Side-chain edits in a nanobody designed against a PqqD family protein

The target is a PqqD family protein from unclassified Deltaproteobacteria, possibly a single domain of it.

Target sequence: MNGNPVQVEGLEINEVVDGFIIYDSKTDRVHVLNHTAAFILQLCNGKHSIEEILEITQKAYSLPSIPEAEIREHVDRLTKEGLIRYD

Starting nanobody, numbered sequentially along the chain: DVQLVESGGGLVHPGGSLRLSCAASGRTFSRYSFGWFRQAPGKDREFVAAIKSSGGSTYYADSVQGRFTISRDNDKNSVYLQMNSLKPEDTAVYYCAAANIFFITSVPEVYDYWGRGTQVTVSS

Co-folded model of the target and the binder:
């Protein structure tokens, strides 16, 4: 199924005090993510649409409404940094 | 692509104890966070307990706090739910669930892998 975001291969995800450090072995780059961005990244496993990720995140953070713009910005940033892809 | 098989369910009197087991097969058991959920006939599936992939952090539904204990054994690729002081309200099919995340959560949609369940019946 195309359109679902998925982590690129070769990422090593490590929890630290204030977030996560992502080592990308293919590019030899290090990325720093806050808890929300890392949560979204880990939902990007090809099994969840963006719409499902919005709903899951709302529920997990007990938010009164879906923060669509904020979550989509996280997804876009992850894509630009080369951490996720579609199709 | 982890497969989960629950066991240890059965019939028990109120006040009794049971230990549920969830055997996981597949790769990288230690990367998974696990949860126990339950569903009584005619009711929605409800969260029971969760355990983080690392660090051993746990989280419990209010209804079971202090009576149930979730644990994991990475050497045996197994997750356990020790259920003490059982009540008729605990009667349900209990499901083990897994997600490849470093987060602990009661949200069932986060969990990608589910077992077939084991029946627990608390009755006189």
């Amino acid at each position: 199924m195309n359109g679902n975001p998925v982590q690129v291969e070769g990422l090593e995800i490590n929890e630290v005090v204030d977030g996560f450090i992502i080592y990308d072995s293919k590019t030899d780059r290090v990325h720093v993510l806050n808890h929300t961005a890392a949560f979204i990244l880990q939902l990007c496993n090809g099994k969840h649409s963006i719409e499902e990720i919005l709903e899951i995140t709302q529920k997990a953070y007990s938010l009164p409404s879906i923060p669509e713009a904020e979550i989509r910005e996280h997804v876009d940033r992850l894509t630009k940094e080369g951490l996720i892809r579609y199709d | 692509d982890v497969q989960l098989v629950e066991s240890g369910g059965g019939l028990v009197h109120p006040g009794g104890s049971l230990r549920l087991s969830c055997a996981a097969s597949g790769r990288t058991f230690s990367r998974y966070s696990f949860g126990w959920f339950r569903q009584a006939p005619g009711k929605d599936r409800e969260f029971v307990a969760a355990i983080k992939s690392s660090g051993g952090s746990t989280y419990y539904a209010d209804s079971v706090q202090g009576r149930f204990t979730i644990s994991r054994d990475n050497d045996k690729n197994s997750v356990y739910l020790q259920m003490n002081s059982l009540k008729p309200e605990d009667t349900a099919v209990y499901y083990c669930a897994a997600a490849n995340i470093f987060f602990i959560t009661s949200v069932p949609e986060v969990y990608d892998y589910w077992g077939r369940g084991t029946q627990v019946t608390v009755s006189s």

None of these binders has been made or assayed, so every structure and binding effect described here is a prediction.

When introduced into the starting binder, F103->L/D112->N is predicted to impair binding severely. Both positions lie in CDR3, where F103 rests against target F20, A38 and F39, while D112 hydrogen-bonds to target N45 and H48 and touches K47. The variant cannot be placed reliably on the target, so the loss of the ring cannot be separated from the loss of the charge.

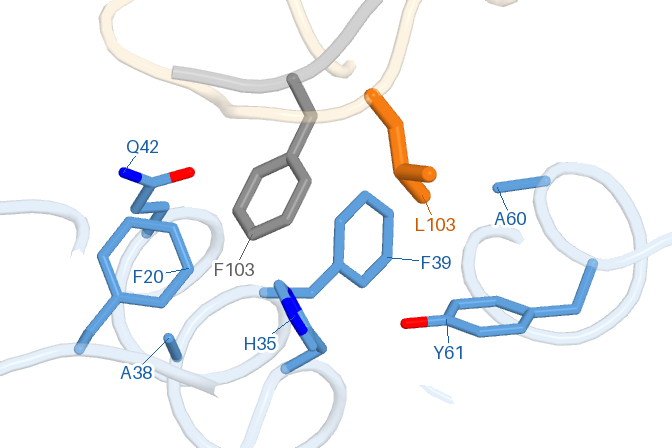
F103->L is shown near target F20, A38 and F39, with the old side chain gray, the new one orange and target residues blue. Throughout, dashed lines are the polar contacts of just the one model drawn; the description keeps to bonds found in a majority of the models.

If F103->I/I104->K is applied, predicted binding goes up. I103 keeps the contacts with target F20, A38 and F39 and adds a backbone hydrogen bond to Q42. Its CDR3 neighbor I104 has no lasting contact, whereas K104 lies against target F39, A60 and Y61 and hydrogen-bonds to the A60 backbone. Lysine plausibly suits this site because its long carbon chain can cover aromatic rings while its amine reaches a carbonyl. Either edit could account for the gain, and both pass into the current lead.

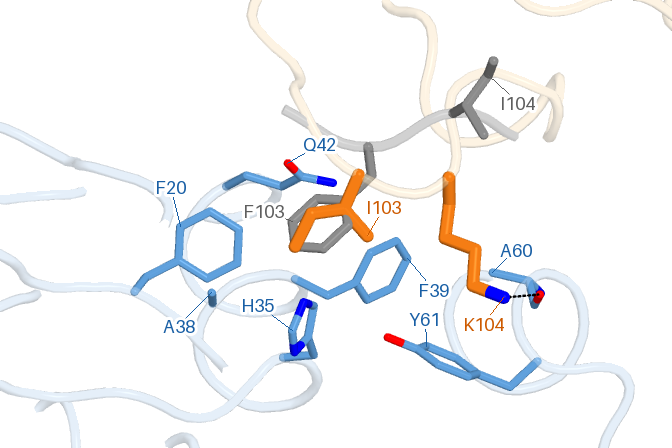
F103->I/I104->K is shown with target F20, A38, F39, Q42, A60 and Y61.

Versus the current lead, I103->L/E109->I is probably a much weaker binder. The edits replace the isoleucine on the target's F20/A38/F39 patch and a CDR3 glutamate that leans on target I56, and no dependable binding mode remains. Leucine at 103 again accompanies a large loss, hinting that shape matters as well as hydrophobicity, although each time a second edit is present.

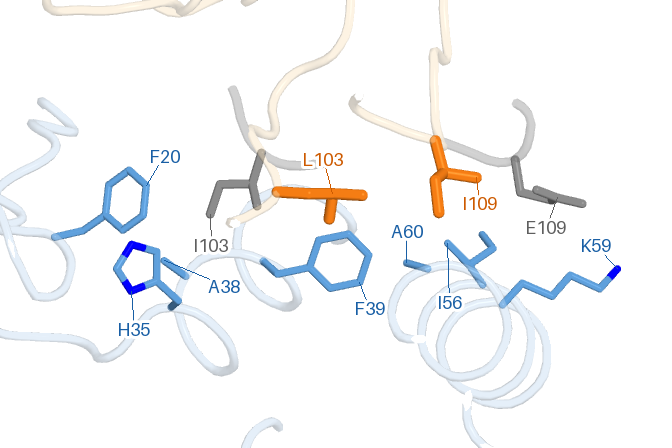
I103->L/E109->I is shown with target F20, A38, F39 and I56.

Applied to the current lead, K104->D/D112->E disfavors binding in the model. D104 only grazes target F39 and Q42, giving up the contacts with A60 and Y61; a short, charged side chain seems poorly suited to covering this surface. E112 exchanges a hydrogen bond to target N45 for a backbone one to K47. Nearby, binder V107 and V110 lose target A60 and F39, respectively.

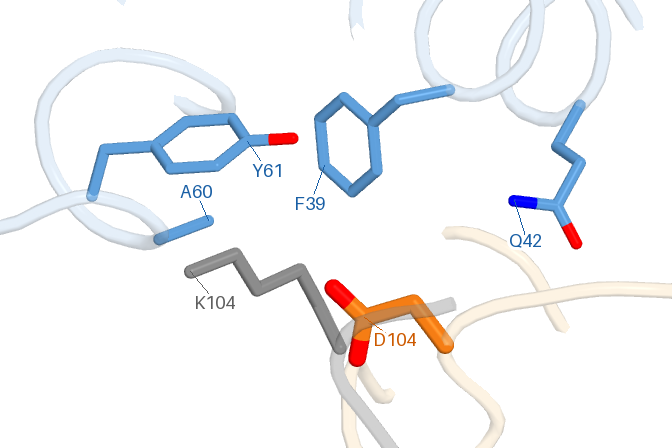
K104->D is shown with target F39, Q42, A60 and Y61.

K104->S/E109->V is predicted to be highly detrimental to binding. Serine is probably too short to span target F39, A60 and Y61 as lysine does, and valine removes the acidic side chain beside target I56. The modelled complex is too uncertain to reveal which matters more.

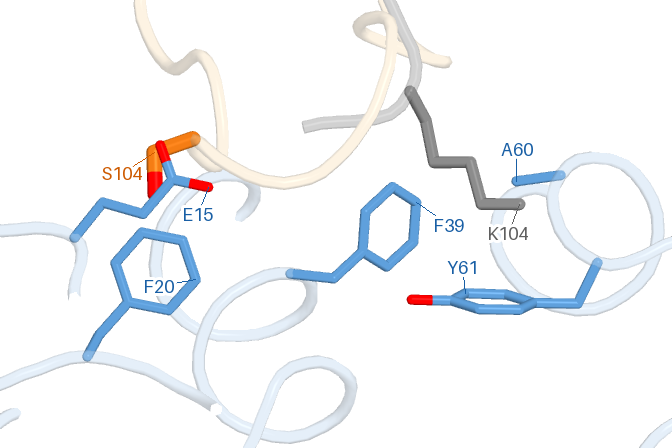
K104->S, laid onto the earlier design's pose, is shown with target F39, A60 and Y61.

The next design carries F102->L/K104->V and is expected to bind far more loosely than the current lead. F102, in CDR3, only brushes target Q42 in the lead, so the more obvious sacrifice is the lysine's reach across target F39, A60 and Y61. That remains an inference, since the variant has no trustworthy placement.

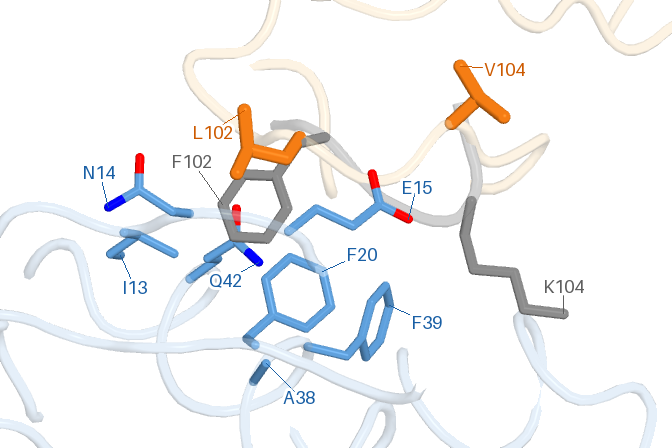
F102->L/K104->V is shown with target F20, F39 and Q42.

Introducing F102->L/D112->Q improves predicted binding, and both edits join the current lead. L102 touches target Q42 as lightly as phenylalanine does, while Q112 replaces the hydrogen bond to target N45 with a backbone one to K47. Glutamate makes the same exchange in a losing design, so these contacts do not explain the gain. Leucine at 102 is evidently acceptable here, which directs suspicion for the preceding loss toward K104->V.

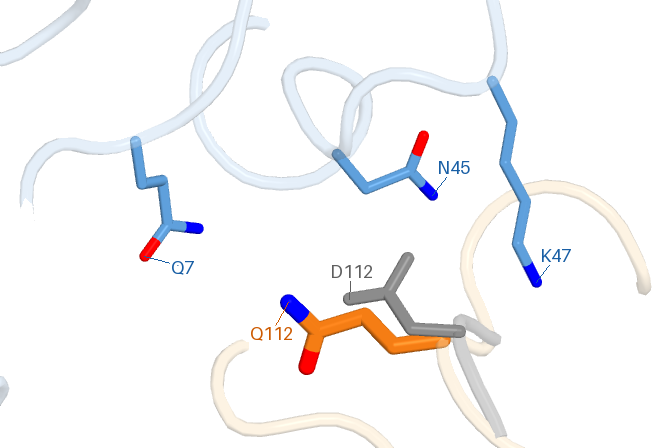
D112->Q is shown with target N45 and K47, with the old binder laid onto the new pose.

With R31->G/N100->G, binding is expected to drop sharply. In the current lead, R31 of CDR1 lies against target E12, and N100 of CDR3 hydrogen-bonds to target Q7. Neither glycine maintains a contact. Both holds on the target's strands disappear, and the added backbone flexibility may also unsettle the loops.

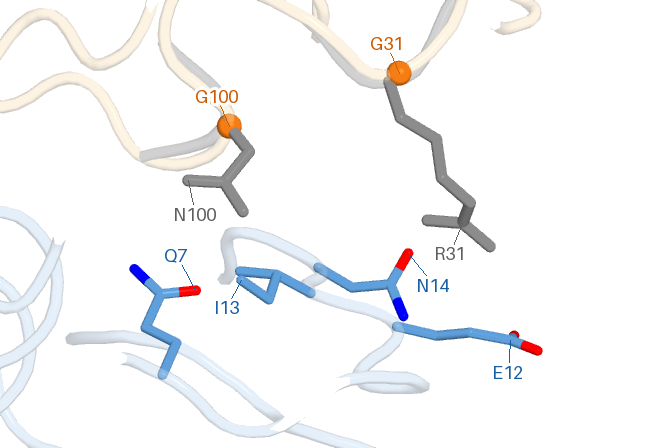
R31->G/N100->G is shown with target Q7 and E12.

Compared with the current lead, K104->Y/E109->T is likely a much weaker binder. In the lead, E109 contacts target H48 and I56 and makes a backbone hydrogen bond to H48, while K104 covers target F39, A60 and Y61. The variant yields no credible complex. Isoleucine, valine and threonine at 109 have now all shared this result, suggesting that β-branched residues fit poorly, though none is tested alone.

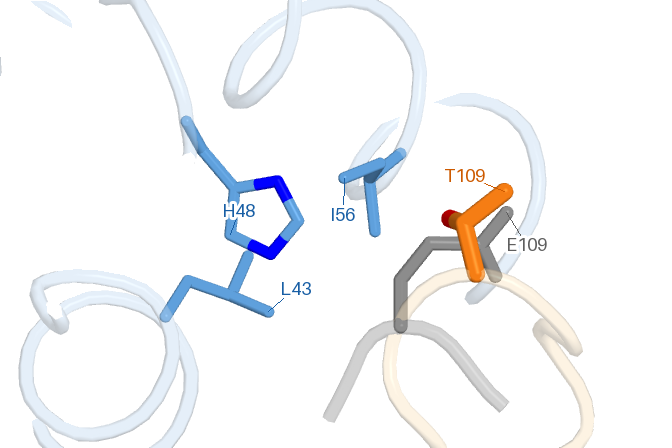
E109->T is shown with target L43, H48 and I56.

In the current lead, R31->N/I101->V is computed to disfavor binding. N31 loses target E12. I101, in CDR3, nestles among target I13, F20, L41 and Q42, but valine, just one carbon smaller, retains only a faint touch on Q42. This hollow between strands and helix appears to need the longer side chain, and new hydrogen bonds from binder L102 and K104 do not make up the deficit.

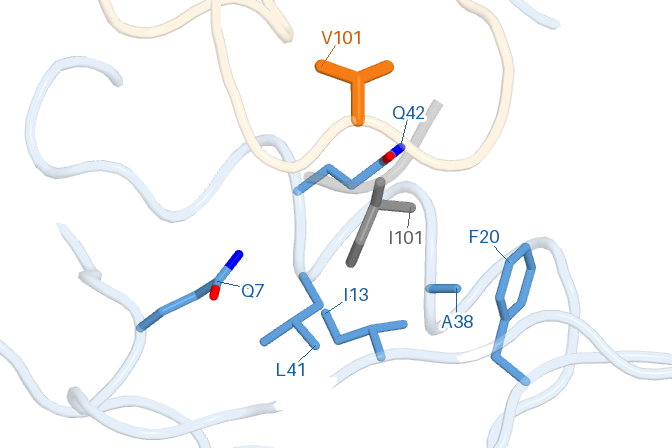
I101->V is shown with target I13, F20, L41 and Q42.

I101->T/I103->N is predicted to be very harmful to binding. T101 keeps target I13 and hydrogen-bonds to Q42 but loses F20 and L41. N103 keeps target F20 and bonds to the H35 backbone but loses A38, F39 and Q42. The bond from binder N100 to target Q7 also disappears. On this largely nonpolar surface, new hydrogen bonds seem a poor substitute for hydrophobic burial.

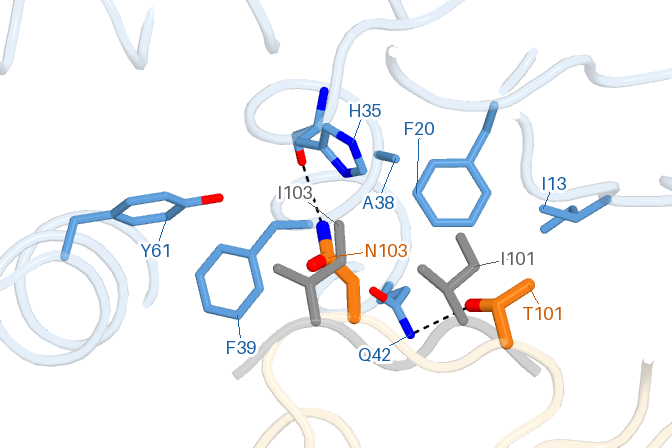
I101->T/I103->N is shown with target I13, F20, H35, A38, F39 and Q42.

The design with I101->M/I103->F is modelled as a looser binder than the current lead. M101 retains the isoleucine's partners and adds target A38, whereas F103 loses A38 and binder V107 slips off target A60. Coverage changes little, so the contacts explain the loss only weakly; the compact isoleucines may simply fit better together.

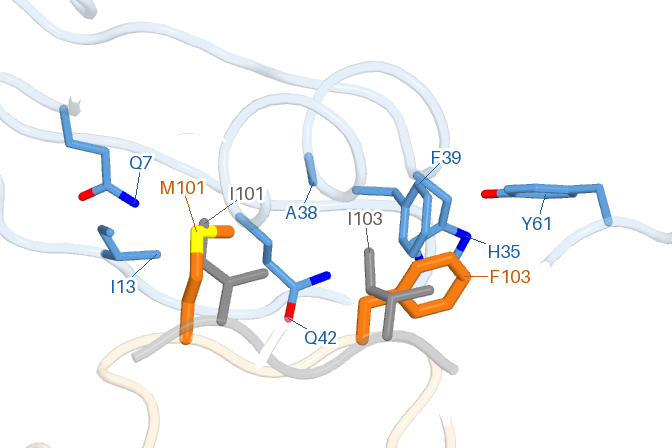
I101->M/I103->F is shown with target I13, H35, A38, F39 and Q42.

When introduced into the current lead, R31->L/K104->F greatly impairs predicted binding. L31 no longer holds target E12, and binder V107 again loses target A60. F104 touches the same F39, A60 and Y61 as lysine but cannot donate a side-chain hydrogen bond. Covering these target residues is therefore no guarantee of success, although the edit at 31 may bear much of the cost.

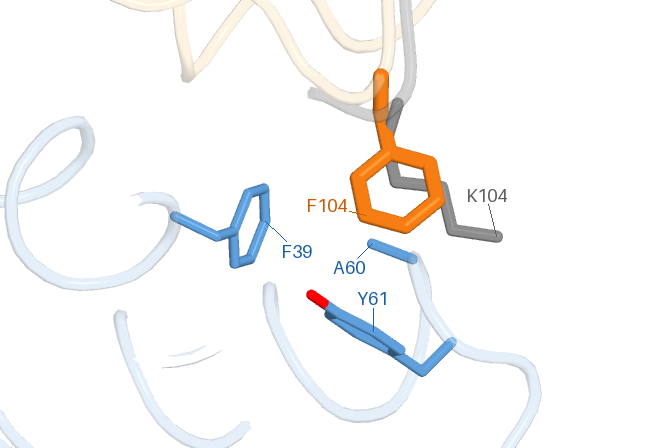
K104->F is shown with target F39, A60 and Y61.

If R31->Y/S54->R is applied, predicted binding stays about flat, and the current lead is retained. Y31 preserves the contact with target E12. In CDR2, S54 merely skims target E15, while R54 forms a salt bridge with E12 and a hydrogen bond to N14. These additions bring no net benefit, perhaps because exposed polar pairs compete with water, or because binder V107 loses target A60.

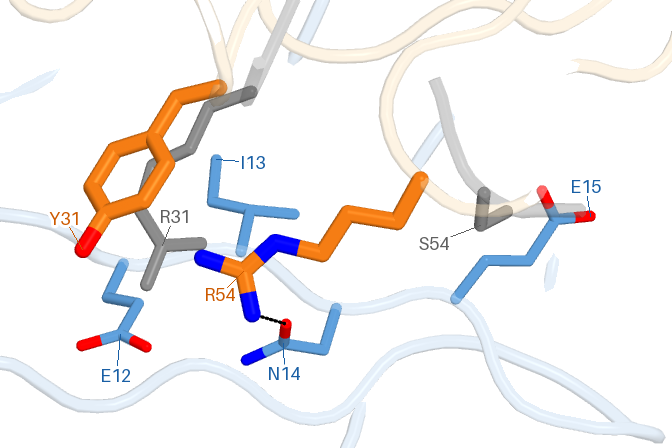
R31->Y/S54->R is shown with target E12, N14 and E15.

Relative to the current lead, N100->S/V110->I is probably the weaker binder. The shorter S100 loses the hydrogen bond to target Q7, leaving only glancing contact with Q7 and I13. In CDR3, V110 sits against target Q42 and L43, but isoleucine keeps only Q42. The extra carbon may shift the residue away from its seat on the helix.

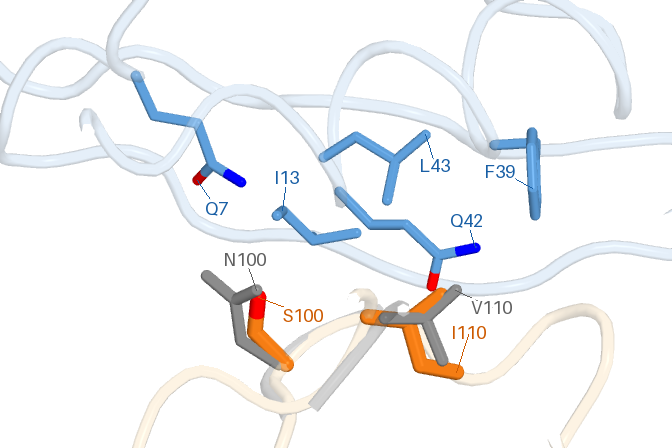
N100->S/V110->I is shown with target Q7, I13, Q42 and L43.

Applied to the current lead, S54->L/K104->R is expected to disfavor binding. L54 makes fuller contact with target E15, but sets a nonpolar group against an acid. R104 keeps target F39 and Y61 and hydrogen-bonds to the A60 backbone, yet no longer packs against A60. Its broad guanidinium group may fit less neatly than lysine's amine, though either edit could be responsible.

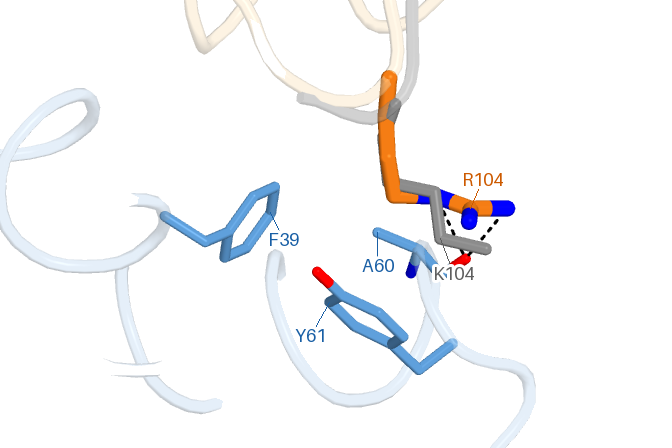
K104->R is shown with target F39, A60 and Y61.

T105->S/V107->I is predicted to be beneficial for binding, and both CDR3 edits are kept. Neither threonine nor serine at 105 has a persistent target contact, and I107 rests on target A60 just as valine does. The larger side chain may secure a contact that several other designs lose, but the unchanged partners leave the gain unexplained.

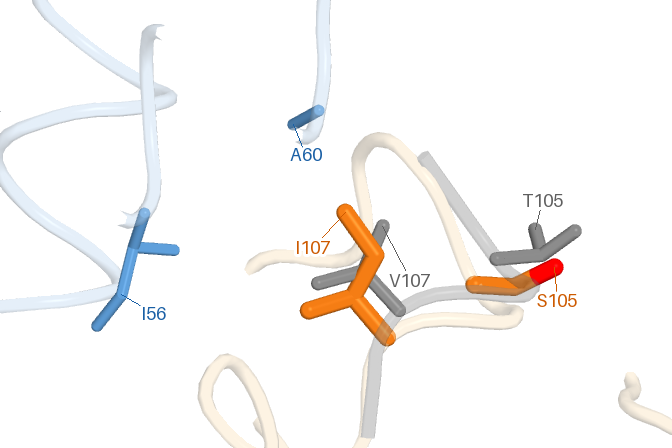
T105->S/V107->I is shown with target I56 and A60.

This design is the best overall. It carries F102->L/F103->I/I104->K/T105->S/V107->I/D112->Q, has a confidently modelled interface, and is predicted to bind far better than the starting nanobody.

Final sequence: DVQLVESGGGLVHPGGSLRLSCAASGRTFSRYSFGWFRQAPGKDREFVAAIKSSGGSTYYADSVQGRFTISRDNDKNSVYLQMNSLKPEDTAVYYCAAANILIKSSIPEVYQYWGRGTQVTVSS

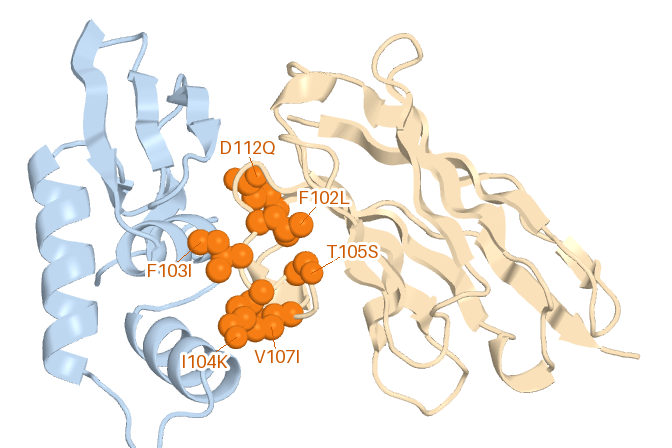
The final complex is shown with the target pale blue, the binder pale orange and side chains that differ from the start as orange spheres.

For this target, the predictions favor a hydrophobic CDR3 core, with isoleucine at 101 against target I13, F20, L41 and Q42, and isoleucine at 103 against F20, A38 and F39. Beside it, they favor lysine at 104 across target F39, A60 and Y61, isoleucine at 107 on A60, and valine at 110 on Q42 and L43. The preferred rim is polar: binder E109 and Q112 meet the target's N45–H48 loop, N100 bonds to target Q7, and R31 and K52 form salt bridges with target E12 and E15. Tyrosine also appears tolerable at 31, at least alongside R54.

The predictions argue against smaller or polar residues at 101, leucine or asparagine at 103, β-branched residues at 109, any tested replacement of K104, and edits that release target E12 or Q7. Because every design changes two positions, these preferences are inferred from pairs, and they are firmest where several designs agree.